Scientist: The target is ClpS from Leptolyngbyaceae, an adapter for the ATP-dependent Clp protease. The site is a helical surface, and our binder is an 88-residue minibinder.

Target sequence: MPTSVGTIEKTITSTVREIAPRYRVLLHNDDFNGMEYVVECLVQTVPALTVPQAIDIMMQAHNSGTGLVIICELEHAEFYCESLCSKGLTSTIEPDD

Starting binder: SLRRRIRRFRSEMFEELFELYEDFAEEMRRASPEEREELIEEFREQFERLARRYMRRFRRRFGGRNSRRMFEFMDQIHEGFIEMARAL

Here is the predicted structure of the unmutated complex.
Amino acid sequence: MPTSVGTIEKTITSTVREIAPRYRVLLHNDDFNGMEYVVECLVQTVPALTVPQAIDIMMQAHNSGTGLVIICELEHAEFYCESLCSKGLTSTIEPDD
Amino acid sequence: SLRRRIRRFRSEMFEELFELYEDFAEEMRRASPEEREELIEEFREQFERLARRYMRRFRRRFGGRNSRRMFEFMDQIHEGFIEMARAL
């Protein structure tokens, strides 16, 4: 049984996650963009998101002012935030504490 | 252009489906645990009825050429709204 191989892979993954700081990518509500456009922007920008997840994020922003897009390392968070802003949306990042 | 007209159609459709969801969500906030399953099923039926109306209108206005992509979009938003409905 290749149990030792699976254990090594899990250990490496856990170690990388522990040392990489995490950032929240946020979407803020705005009155200028239609809901369908917001959903489209999210799925085009963030490959990990499905349409149902993008709808939920858009709804969070609509209902409470801010929706959580994704939690990831800084470099990806900056890329997603900049890309969303370039599409006319309002996005920021912050440390995930 | 044709692309702009289709996007406007999708936006109008999404807004109406979203309004249906918001009305349902308000009802769910007031619902007893016993009422929730019935409300979810009523929402599903209303959503599907409205979606069918929009799909018929789409075919009439834009023909069958783009119906596959439109159907795929409808299927995805249906899944999304039902997931959100059940999470309330």

Colleague: The structures are computed, as is every verdict on whether a mutation strengthens, weakens or preserves binding. Nothing here is measured.

Scientist: Binder Phe14, in helix 1, lies against target Met35, Glu36, Ile55 and Met58, and Gln76, in helix 3, meets target Val51. Do F14I and Q76Y together leave affinity intact?

Colleague: No, predicted affinity drops, and the binder can't be placed reliably. Isoleucine may underfill the ring's space, but either mutation could be responsible.

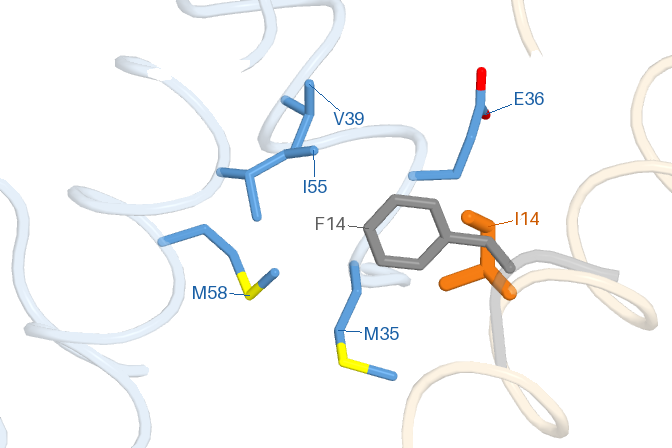
F14I overlaid on the earlier pose near target Met35, Glu36, Val39, Ile55 and Met58, with the old side chain gray, the new one orange and target residues blue. In every panel, a dashed line is a polar contact in that particular model; the discussion ignores those that don't recur across predictions.

Scientist: Binder Ser11 grazes target Glu36. Is the S11R variant a weaker or stronger partner?

Colleague: Weaker, the prediction says, with no dependable docking. The charge looks complementary, but arginine may be too bulky here.

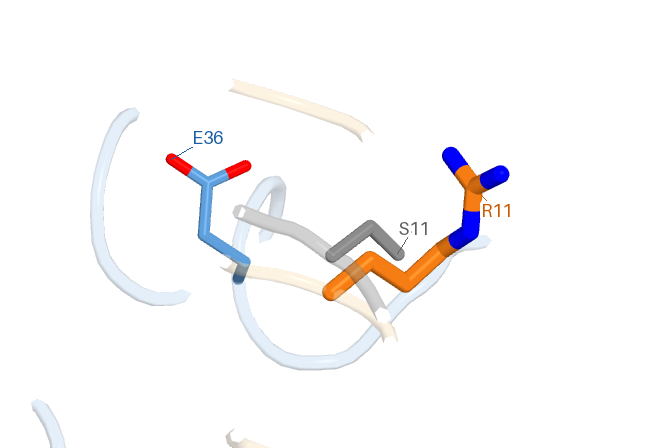
S11R beside target Glu36.

Scientist: Binder Arg7 forms a salt bridge with target Glu40. What happens to binding if we go with R7A?

Colleague: Predicted binding is roughly unchanged. Alanine makes no lasting contact, so that bridge seems dispensable.

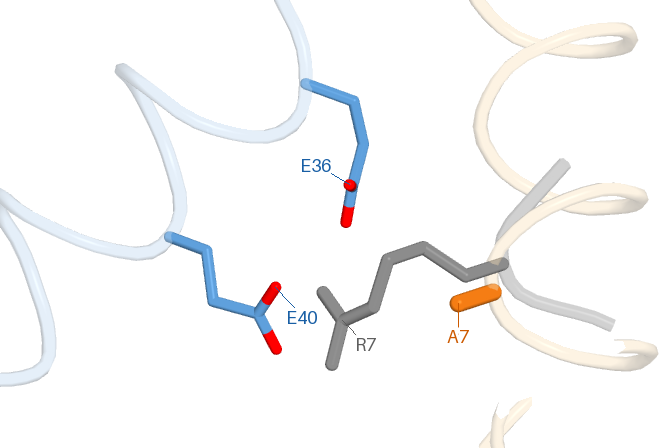
R7A with target Glu36 and Glu40.

Scientist: In helix 3, Phe81 rests on target Ile55, and Met84 on Ile55 and Met59. Could F81Q with M84F give a tighter hold?

Colleague: No, a looser hold is expected, and the pose is uncertain. Polar glutamine may cover Ile55 poorly, or a rigid ring may not fit where methionine does.

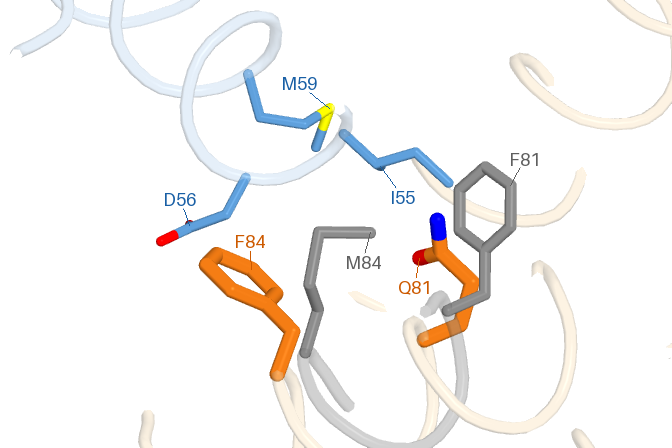
F81Q and M84F overlaid on the earlier pose near target Ile55, Asp56 and Met59.

Scientist: Binder Glu15 touches target Met35, while Glu22 brushes target His62 and Asn63. Is E15R with E22D harmful or helpful?

Colleague: Harmful, as modelled, leaving no trustworthy arrangement. One reverses a charge and the other shortens a side chain, and their effects can't be separated.

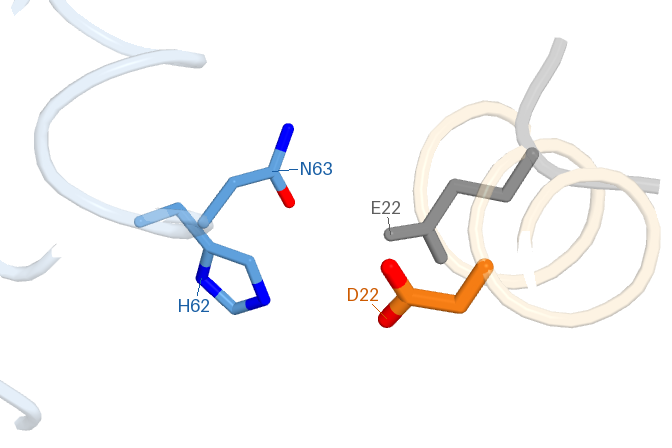
E22D near target His62 and Asn63.

Scientist: Binder Phe18 sits against target Met35, Met59 and His62. Say what F18A does to the interaction.

Colleague: It loosens the predicted interaction, and the binder has no clear placement. Methionines pack well against aromatic rings, and alanine probably leaves a gap.

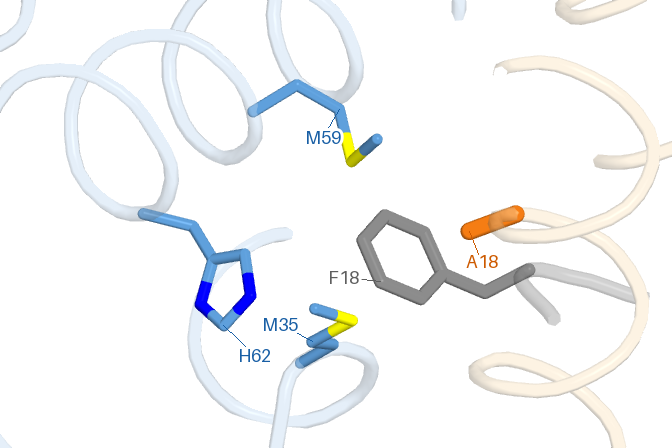
F18A with target Met35, Met59 and His62.

Scientist: Binder Glu79 leans on target Pro52. Does E79W leave affinity intact?

Colleague: Yes, computed affinity is intact. The tryptophan finds no steady contact, while binder Glu83 settles against Pro52, perhaps compensating.

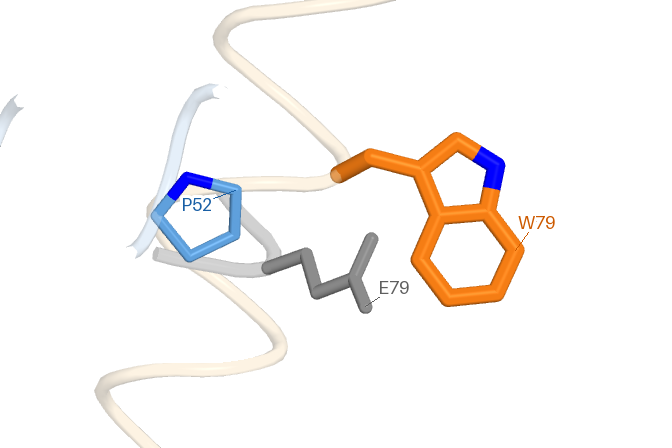
E79W near target Pro52.

Scientist: Now F14Y, at the ring touching target Met35, Glu36, Ile55 and Met58, plus E83S, where the binder skims target Pro52. Weaker or stronger?

Colleague: Weaker, it appears from the prediction, with the docking unresolved. A hydroxyl may be costly in that largely nonpolar spot, though E83S could contribute.

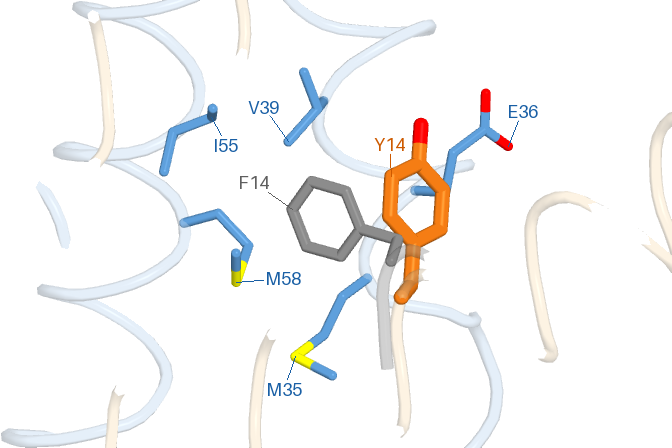
F14Y overlaid on the earlier pose near target Met35, Glu36, Val39, Ile55 and Met58.

Scientist: Binder Tyr21 contacts target Met59. What happens with Y21A?

Colleague: Modelled binding gets weaker, and the pose becomes doubtful. The ring may shelter Met59 or support the binder's own helices.

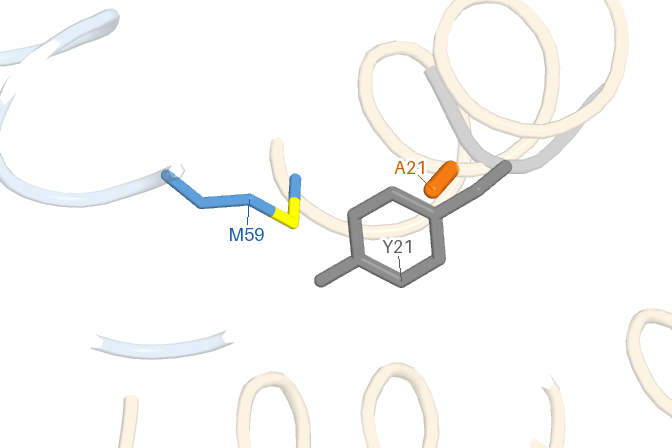
Y21A near target Met59.

Scientist: Binder Arg7 pairs with target Glu40, and Ile77 nestles against target Ile55. Could R7K with I77F tighten the hold?

Colleague: No, the predicted hold is looser, with no convincing complex. Since Arg7 tolerates alanine, I suspect crowding by the new ring, although I77F isn't tested alone.

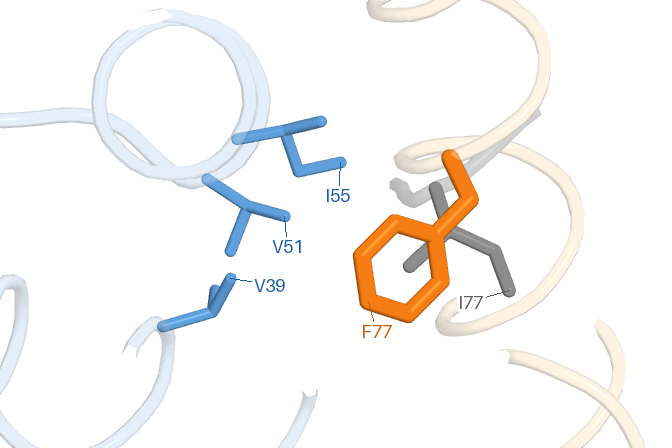
I77F with target Val39, Val51 and Ile55.

Scientist: Binder Ser11 and Glu83 only brush target Glu36 and Pro52, respectively. Is S11L with E83S harmful or helpful?

Colleague: Harmful, by the computation, and the placement is unreliable. Leucine, like arginine, may overfill position 11, but E83S again clouds the explanation.

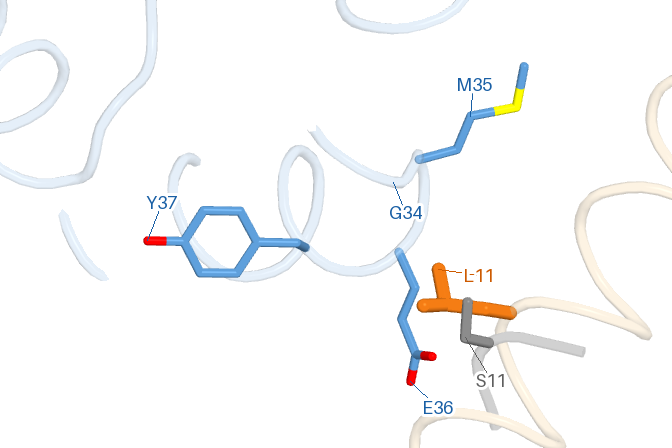
S11L near target Gly34, Met35, Glu36 and Tyr37.

Scientist: Binder Phe73, in helix 3, lies against target Glu36. Say what F73Y does.

Colleague: It tightens the predicted interaction. Tyrosine keeps the packing and adds a hydrogen bond to Glu36, though binder Glu15 loses touch with target Met35. The hydroxyl probably helps by giving the carboxylate a polar partner. F73Y enters the working design.

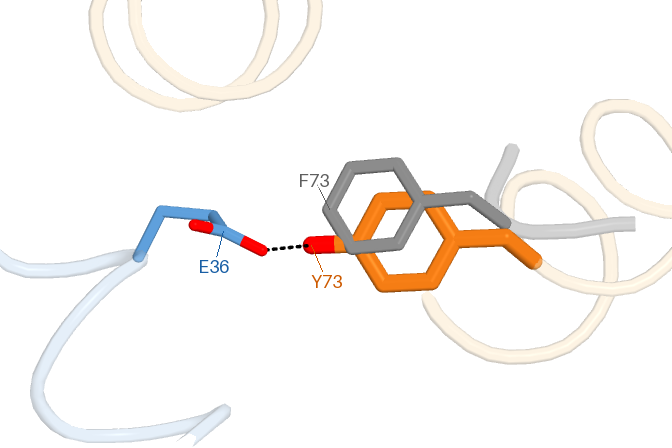
F73Y beside target Glu36.

Scientist: Arg86, near the binder's end, has no lasting target contact. Does R86L leave the working design's affinity intact?

Colleague: Yes, expected affinity is intact, and leucine makes no steady contact either. Binder Glu22 gains a hydrogen bond to target His62, and Gln76 reaches target Pro52, without evident benefit. The mutation isn't kept.

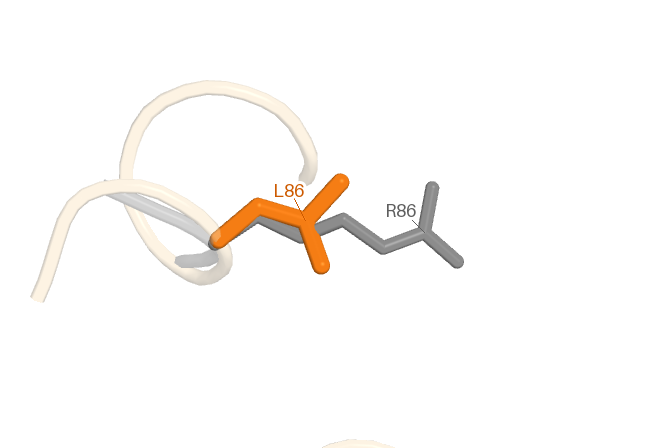
Close-up of R86L, with no target residue near enough to draw.

Scientist: Binder Gly80 lightly touches target Pro52 and Ile55. Is the G80T variant weaker or stronger?

Colleague: Weaker, the prediction indicates. Threonine packs against both, but binder Tyr73 loses its hydrogen bond and packing with target Glu36, and Phe14 loses a contact with target Val39. The added bulk may wedge helix 3 out of position.

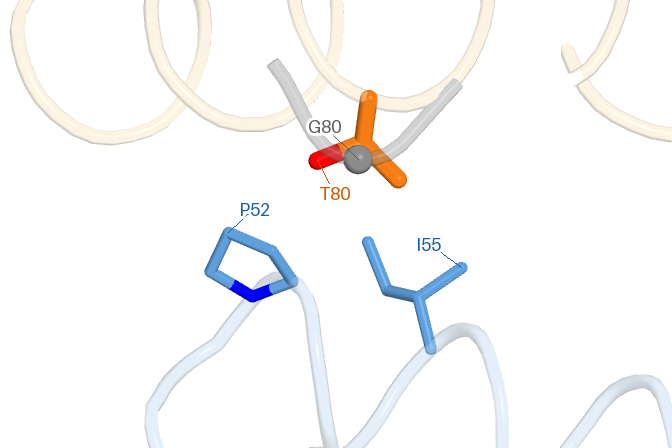
G80T with target Pro52 and Ile55.

Scientist: Binder Ser11 skims target Glu36, and Met84 covers target Ile55 and Met59. What happens with S11A and M84V?

Colleague: Nothing really; predicted binding is about the same. Alanine still grazes Glu36, while valine keeps Met59 and trades Ile55 for target Asp56. Compact side chains seem acceptable at both, but neither is carried forward.

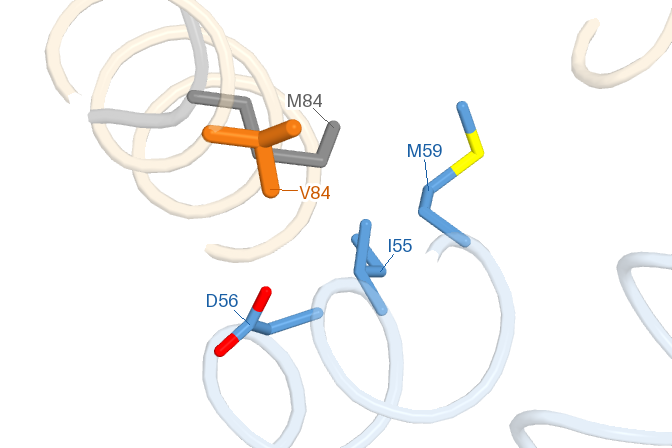
M84V with target Ile55, Asp56 and Met59.

Scientist: Binder Arg61, in helix 2, and Phe71, in helix 3, make no steady target contact. Could R61E with F71R give a tighter hold?

Colleague: Yes, a far tighter hold is predicted, and both join the working design. Neither new residue engages the target. Binder Tyr73 gains contact with target Val51, while Phe18 leaves target His62 and Tyr21 leaves target Met59. Those shifts don't explain so large a gain. The pair may stabilize the binder's fold, but neither mutation can take the credit alone.

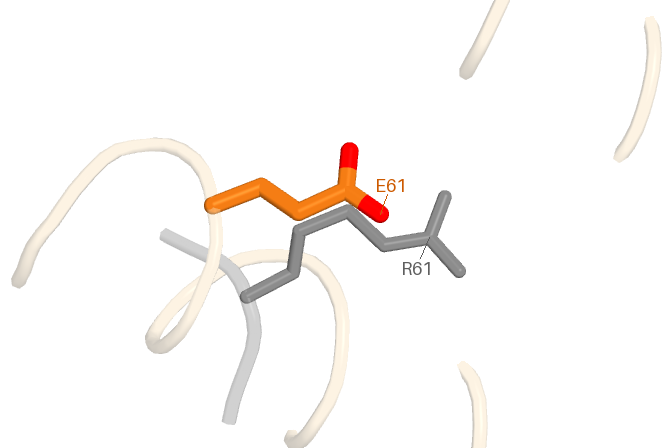
Close-up of R61E, with no target residue near enough to draw.

Scientist: Binder Gln76 rests against target Val51. Is Q76N harmful or helpful?

Colleague: Very harmful, as modelled. Asparagine still touches Val51, but binder Glu79 loses target Pro52. The shorter side chain may reseat helix 3, though the contacts hardly account for a drop this large.

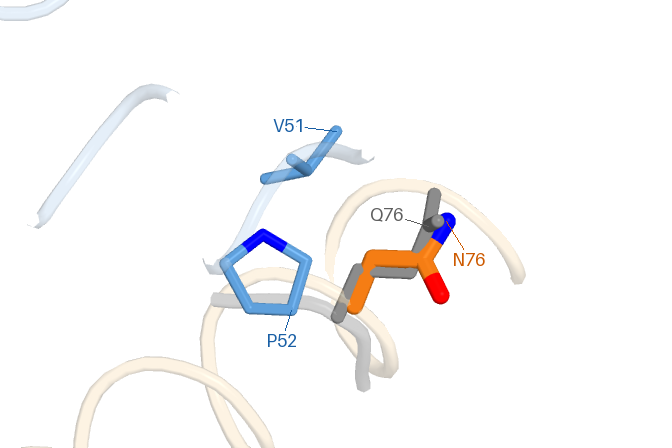
Q76N with target Val51 and Pro52.

Scientist: Which design is best overall?

Colleague: The one carrying R61E, F71R and F73Y. It is predicted to bind far better than the starting design, with a confidently modelled interface.

Final binder: SLRRRIRRFRSEMFEELFELYEDFAEEMRRASPEEREELIEEFREQFERLARRYMRRFRREFGGRNSRRMREYMDQIHEGFIEMARAL

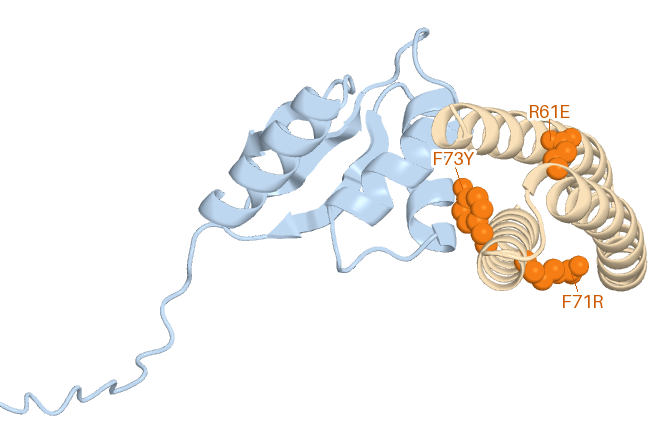
The final complex, with the target pale blue, the binder pale orange and side chains that differ from the start as orange spheres.

Scientist: So what does this target want from a binder?

Colleague: The predictions favor nonpolar cover over target Met35, Val39, Ile55, Met58 and Met59. Binder Phe14, Phe18, Ile77, Phe81 and Met84 supply it, though only Phe18 is tested singly and valine seems acceptable at 84. At the acidic edge, they favor binder Tyr73 hydrogen-bonding to target Glu36. Binder Arg10 bridges target Glu36 and Glu40, while Arg7's bridge looks optional. They also favor binder Gln76 against target Val51, small residues at 11 and 80, and the Glu61 and Arg71 pair away from the interface. They argue against stripping the rings from binder positions 18 and 21, shortening Gln76, or adding bulk where the helices already sit close to the target.